# Reshaping a minibinder against a DUF177 protein

The target was a DUF177 domain-containing protein from a Clostridiaceae bacterium.

Target sequence: MLIDIHALSHGRAASIEIETEIPAHELAVSLQEIRVDSPVHFVGRLTNAGRGAIHLEGTLSAELTGLCARCLVPVTRPVVVAISEMFRSGMTTDGAESADGSYGYRGYTLDLLPPLRDNLVLALPQRLLCREDCLGLCPVCGADRNTTTCGCATAEQND

Starting binder sequence: SEEERRRRQEEYMRRYEELKARQFAEFVEEFGYEEDKARLINKLFEMYKEKFKKAETEREARRLEELMENHFNQIMDYLR

Predicted structure:
Amino acid sequence: MLIDIHALSHGRAASIEIETEIPAHELAVSLQEIRVDSPVHFVGRLTNAGRGAIHLEGTLSAELTGLCARCLVPVTRPVVVAISEMFRSGMTTDGAESADGSYGYRGYTLDLLPPLRDNLVLALPQRLLCREDCLGLCPVCGADRNTTTCGCATAEQND
Amino acid sequence: SEEERRRRQEEYMRRYEELKARQFAEFVEEFGYEEDKARLINKLFEMYKEKFKKAETEREARRLEELMENHFNQIMDYLR
Repeated sequence: MLIDIHALSHGRAASIEIETEIPAHELAVSLQEIRVDSPVHFVGRLTNAGRGAIHLEGTLSAELTGLCARCLVPVTRPVVVAISEMFRSGMTTDGAESADGSYGYRGYTLDLLPPLRDNLVLALPQRLLCREDCLGLCPVCGADRNTTTCGCATAEQND
Repeated sequence: SEEERRRRQEEYMRRYEELKARQFAEFVEEFGYEEDKARLINKLFEMYKEKFKKAETEREARRLEELMENHFNQIMDYLR
């Protein structure tokens, strides 16, 4: 997702406002059966931070889909990710500047996908649950213990 | 006491650094120093560094180690 920053770099604008929808396939984020299958929304802005540095800040909103890790019902959960990332012009040959987590750009064009993808991937939960206190499935008969009591165990084996 | 809490926090940070060093060595062995992948892994490390700074008990520290191991493996799979 390329953004022209001429106006910002030349001081003709204080910020570039961004509101966009990103197709899920451009992000291609999947982690352990948790997927992003619908468009992702970004609202934010770019500001000049001086000396070739451009600051990206905003909010990324996505819908996570997958199965509950305990009872396997399909779940859909929103995630909202605060974005604050730095772009720096010109890459050094030693790569030391990228060690601060900034993203590189050349000329007057920024690609927003790398910082958005990275932040979304890192924000994904390690598992989805239909609810925090999901009891899961009976390991013997497969009954959903959230809605059914089976006679397969005399004690709680999965608590 | 404050000194026991400080010693525990220092121990937890030492354990974090050891885990990070092992994980980074594994990352480099598989992917080398590929900039985009290294950036993601370093962001993962910084996220857990902040969490370990706040750990106050052995239970919390052990939980964070488990989470960091699982999360690292998930990110490694994503990068493959």

Every structure and binding outcome here came from computation, with nothing measured by experiment.

## Helix 2 at position 38

The first step, p.Ala38Val, enlarged a residue in the binder's helix 2 that had no lasting contact with the target. Against the starting design, the prediction came out better, and this variant became the baseline, the design on which further changes were built. Val38 made no lasting contact either, so the contacts left the gain unexplained.

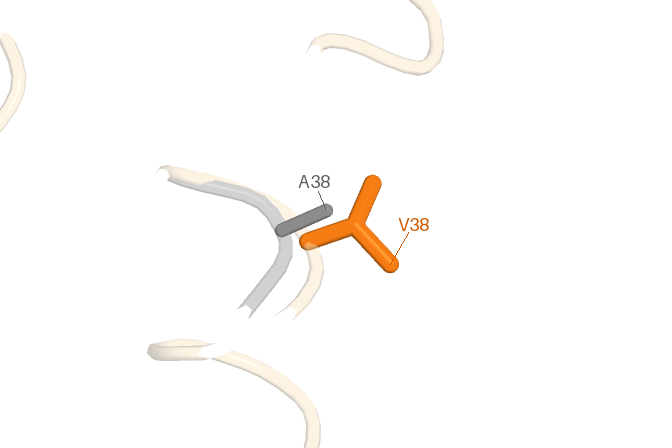
The p.Ala38Val site, with no target residue near enough to draw; close-ups show old side chains in gray, new ones in orange and target residues in blue. The close-ups each come from a single predicted structure, whose polar contacts are dashed; a bond that most other predictions lack is treated as absent in the text.

## Helix 3 and the surface around target Gln126

Next came p.Met47Leu, p.Gln74Leu and p.Tyr78Asp together. Binder Met47 had grazed target Leu122, Gln74 had rested against target Leu31 and hydrogen-bonded to Gln32, and Tyr78 had covered target Arg117 and Val121. The variant was predicted to underperform the baseline by a wide margin and was dropped.

Leu47 still grazed the same spot, Leu74 reached target Gln126 but lost the hydrogen bond, and Asp78 met target Leu31. Placing a charge beside that leucine may have been costly, though the combination prevented assigning blame.

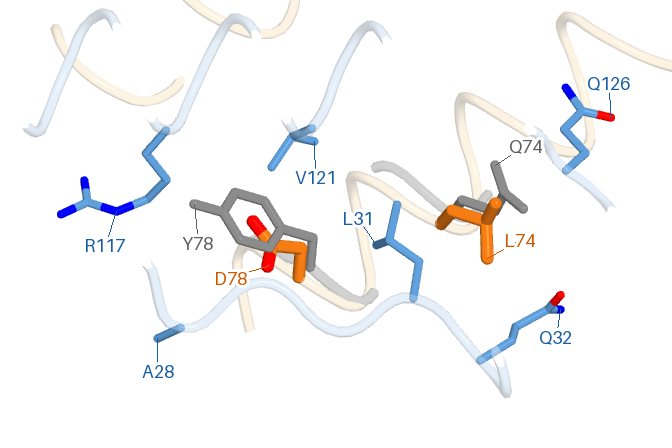
The p.Tyr78Asp and p.Gln74Leu changes near target Leu31, Gln32, Arg117, Val121 and Gln126.

With p.Asn70Leu, a binder residue that only brushed target Gln126 became hydrophobic. Modelled binding held about steady, and Asn70 stayed. Leu70 was just as peripheral. Elsewhere, binder His71 gained a hydrogen bond to the backbone of target Leu122 while bonds to target Gln126 and Gln32 disappeared, possibly an even trade.

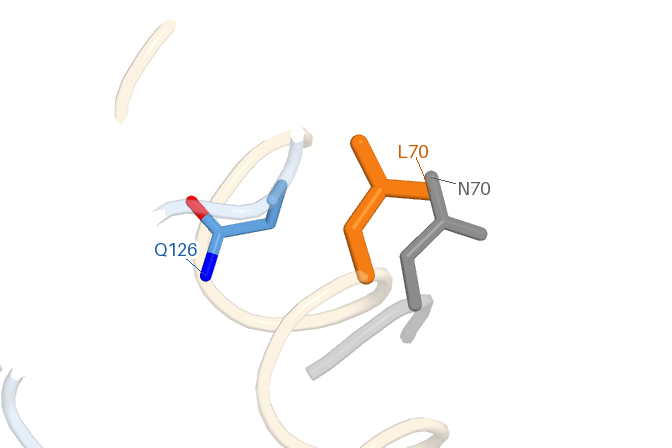
The p.Asn70Leu change beside target Gln126.

## Helix 2 and the surface around target Tyr103

Binder Arg39 lay against target Gly101 and Tyr103, and p.Arg39Thr shortened it. Relative to the baseline, the prediction was far worse, so arginine stayed. Thr39 kept both neighbours, suggesting that touching them was not enough and that arginine's reach or positive charge mattered.

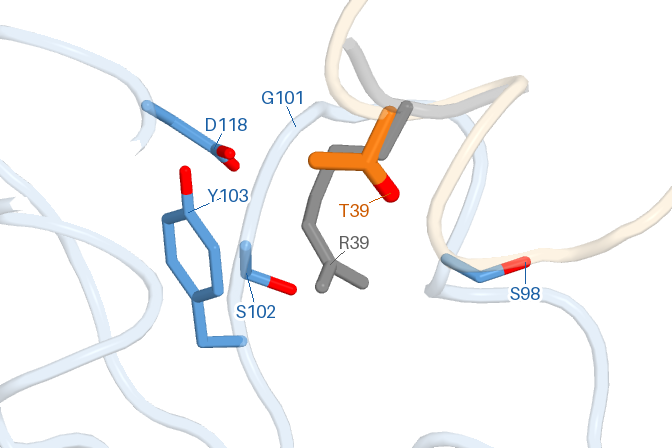
The p.Arg39Thr change with target Gly101, Ser102, Tyr103 and Asp118.

The following step, p.Val38Ile, added a carbon to a binder side chain with no stable target partner. The variant performed like the baseline in the model, and valine was retained. Ile38 found no partner either, so the extra bulk apparently offered little.

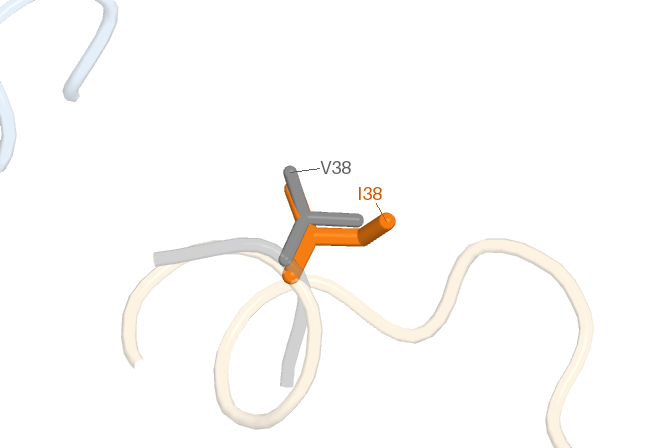
The p.Val38Ile site, with no target residue close enough to show.

Then p.Arg39Val put a small hydrophobic residue where the binder's arginine met target Gly101 and Tyr103. Predicted binding dropped steeply, and the change was discarded. Val39 touched Tyr103 but no longer Gly101. Like threonine, valine is short, uncharged and branched near the backbone, making it a plausibly poor substitute for a long, helix-friendly arginine.

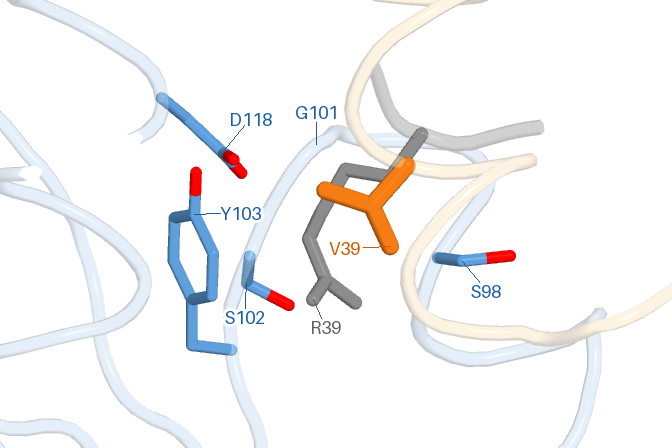
The p.Arg39Val change with target Gly101, Ser102, Tyr103 and Asp118.

With p.Arg39Asp, the binder's charge beside target Gly101 and Tyr103 was reversed. The computed result was far worse than the baseline, and Arg39 remained. The model could not place this variant reliably, leaving no contacts to interpret. Repulsion from nearby target Asp118 was one possibility, although all three replacements also shared a loss of length and positive charge.

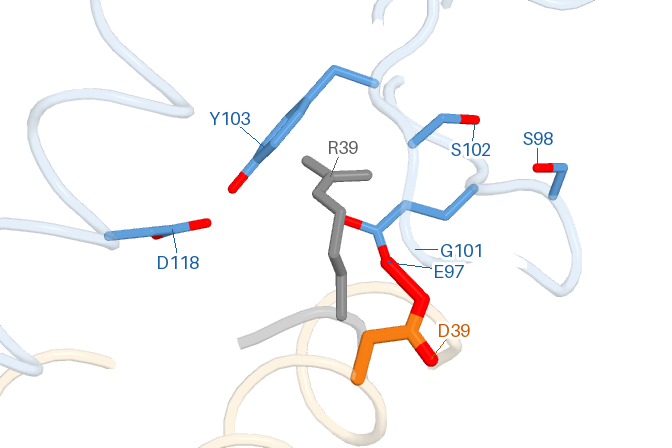
The p.Arg39Asp change with target Glu97, Gly101, Tyr103 and Asp118.

Another step combined p.Glu35Leu, p.Leu40Val and p.Tyr48Phe. Binder Glu35 had skimmed target Thr93 and Ser98, Leu40 had nestled against target Asp118 and Leu122, and Tyr48 had hydrogen-bonded to target Gln126. This binder was predicted to fall far short of the baseline and was set aside.

Leu35 still skimmed Ser98, but Val40 no longer reached Leu122, and Phe48, lacking the hydroxyl, lost its hold on the target. Either loss could have hurt, and neither was tested alone.

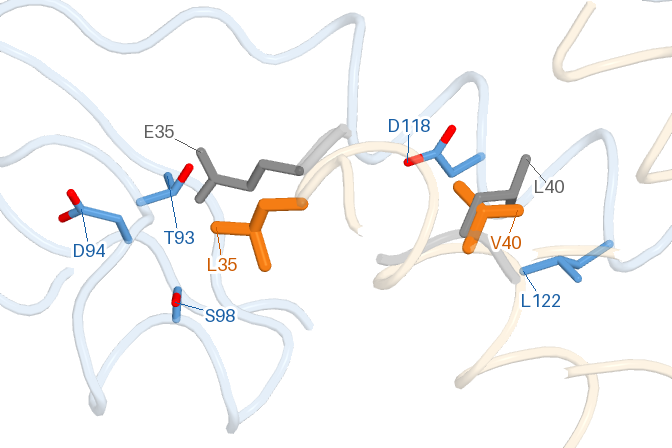
The p.Glu35Leu and p.Leu40Val changes with target Thr93, Ser98, Asp118 and Leu122.

## Facing target Leu122 and Gln126

The changes p.Glu10Ala, p.Leu67Gln and p.Met68Ser arrived together. Of these binder residues, only Leu67 had consistently touched the target, leaning on Gln126 and hydrogen-bonding to it through its own backbone. Modelled binding rose, and all three entered the baseline.

Gln67 kept the backbone bond without the packing, while Ala10 and Ser68 stayed out of steady contact. No new interaction explained the improvement, and no single change could take credit.

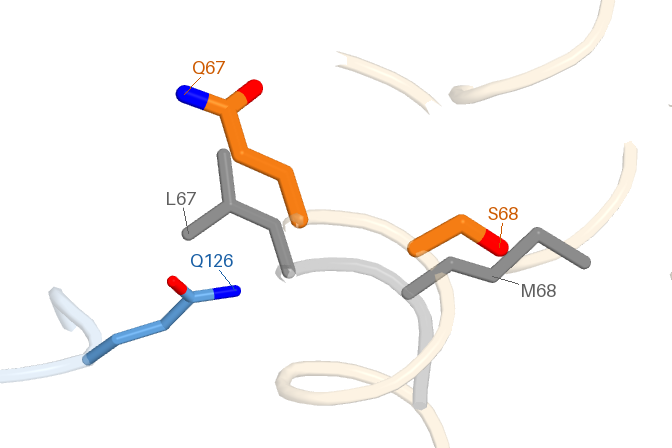
The p.Leu67Gln and p.Met68Ser changes near target Gln126.

Binder His71 was hydrogen-bonded to the backbone of target Leu122 when p.His71Gln replaced it. The prediction was roughly equivalent to the baseline, which kept histidine. Gln71 made the same bond, probably because its amide can donate a hydrogen bond much as the histidine ring does.

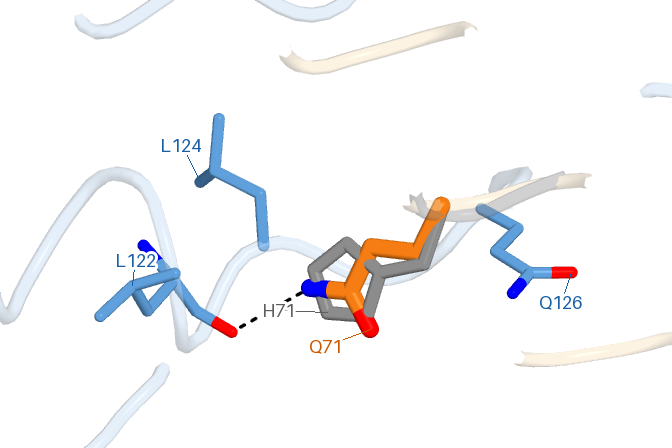
The p.His71Gln change with target Leu122, Leu124 and Gln126.

The next step joined p.Leu44Ala, p.Gln67Leu and p.Gln74Asn. Binder Leu44 had pressed against target Leu122, and the backbone of Gln67 had bonded to target Gln126. Binder Gln74 had touched target Leu31, Gln32 and Gln126, bonding to the backbone of the last. The variant underperformed the baseline in the model and was not kept.

Ala44 scarcely reached Leu122, Leu67 regained its packing against Gln126, and Asn74 left Gln126 and bonded to Gln32. Thinner hydrophobic cover on Leu122 was a plausible cause, though not an isolated one.

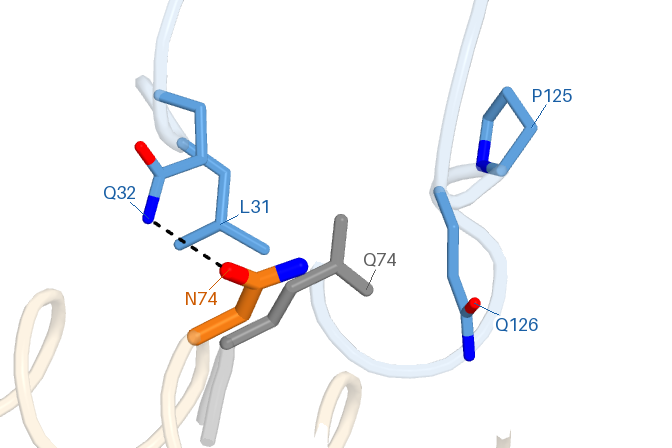
The p.Gln74Asn change with target Leu31, Gln32, Pro125 and Gln126.

## Around target Gln32 and Glu85

Binder Asp77 made only glancing contact with target Gln32, and p.Asp77Glu lengthened it. Predicted binding barely moved, so aspartate stayed. Glu77 had no persistent contact, consistent with an edge position where either acid would serve.

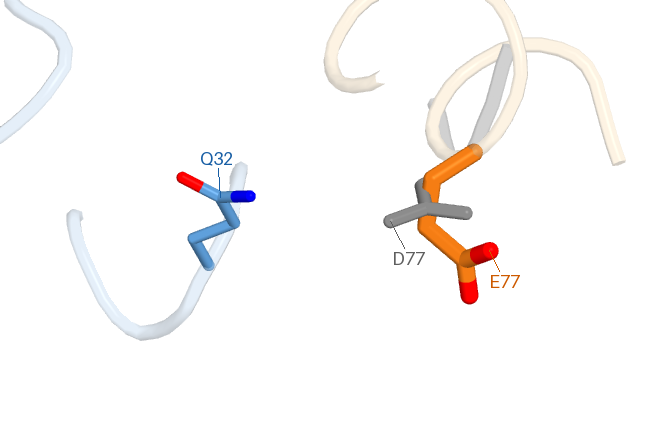
The p.Asp77Glu change near target Gln32.

Next, p.Lys43Pro replaced a binder lysine that formed a salt bridge with target Glu85, hydrogen-bonded to the backbone of target Gly101, and lay along target Tyr103 and Leu122. Against the baseline, the prediction was far worse, and lysine was kept. No trustworthy bound arrangement emerged. Proline offers neither the charge nor the reach for those interactions, and it may also have distorted helix 2.

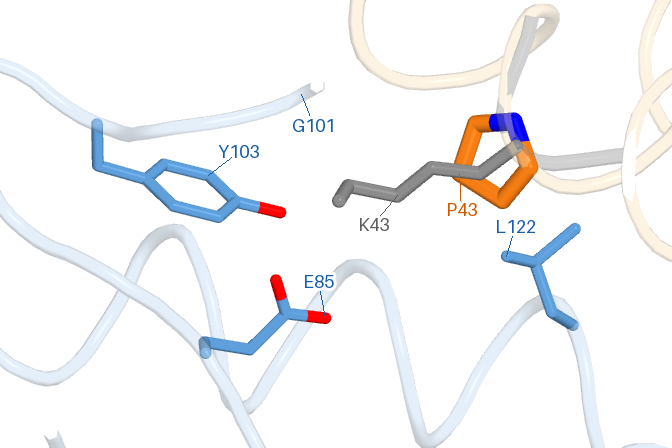
The p.Lys43Pro variant overlaid on the earlier design's pose, with target Glu85, Gly101, Tyr103 and Leu122.

With p.Gln74Tyr, an aromatic ring replaced the binder glutamine that touched target Leu31 and Gln32 and bonded to the backbone of target Gln126. The variant was predicted to underperform the baseline and went no further. Tyr74 kept Leu31 and Gln32 but exchanged Gln126 for target Leu124. The ring may have been too bulky for this spot.

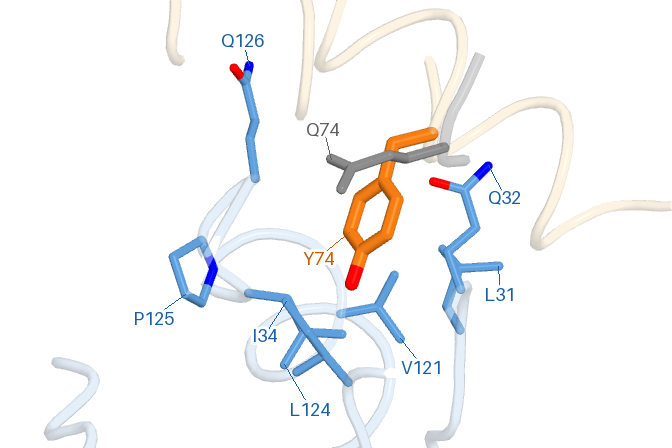
The p.Gln74Tyr change with target Leu31, Gln32, Leu124 and Gln126.

Then p.Asp77Pro altered the binder aspartate that lightly brushed target Gln32. Modelled binding fell, leaving the baseline unchanged. Pro77 had no lasting target contact. Since glutamate had lost the same light touch without penalty, proline's disturbance of helix 3 seemed the likelier cause.

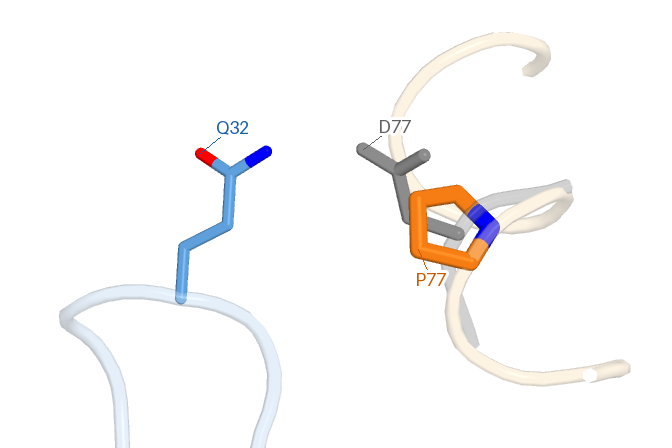
The p.Asp77Pro change near target Gln32.

The change p.Gln74Ala trimmed the binder side chain that met target Leu31, Gln32 and Gln126 to a methyl group. Compared with the baseline, the prediction was better, and alanine was adopted.

Ala74 still touched Leu31 and Gln32 but gave up Gln126, hydrogen bond included. Binder His71 now leaned on that glutamine and Leu40 reached target Val121, while Lys43 lost its packing against target Gly101. The smaller residue may have let the helices settle more snugly.

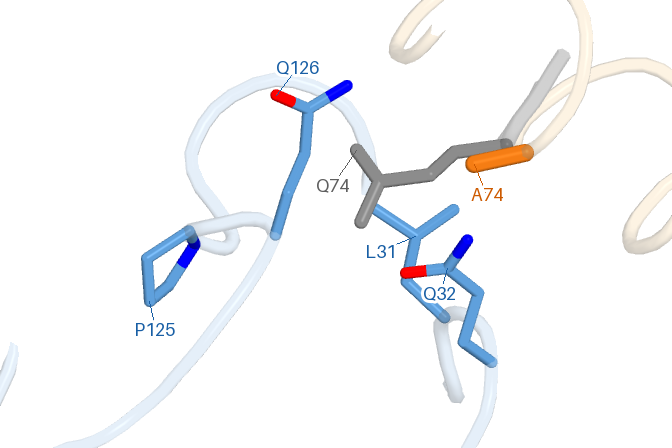
The p.Gln74Ala change with target Leu31, Gln32, Pro125 and Gln126.

## The whole interface

The best design carried p.Glu10Ala, p.Ala38Val, p.Leu67Gln, p.Met68Ser and p.Gln74Ala. It was predicted to be far better than the start, with a confidently modelled interface.

Final binder sequence: SEEERRRRQAEYMRRYEELKARQFAEFVEEFGYEEDKVRLINKLFEMYKEKFKKAETEREARRLEEQSENHFNAIMDYLR

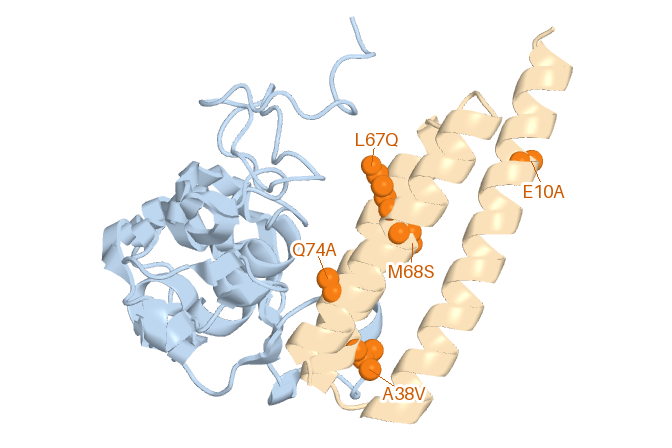
The final complex, with the target in pale blue, the binder in pale orange and side chains that differ from the start as orange spheres.

The predictions favored long, positive side chains on the binder's helix 2. Arg39 lay against target Gly101 and Tyr103 and bonded to the backbone of Ser102, while Lys43 paired with target Glu85. Binder Leu40 and Leu44 covered target Leu122, and Tyr78 covered target Val121, although the case for keeping these three large rested on combined changes.

On helix 3, the models preferred a small residue at binder position 74, facing target Leu31 and Gln32, and accepted histidine or glutamine at 71. Outside the direct contacts, valine or isoleucine suited position 38. The predictions argued against short or acidic residues at 39, tyrosine at 74, and proline at 43 or 77.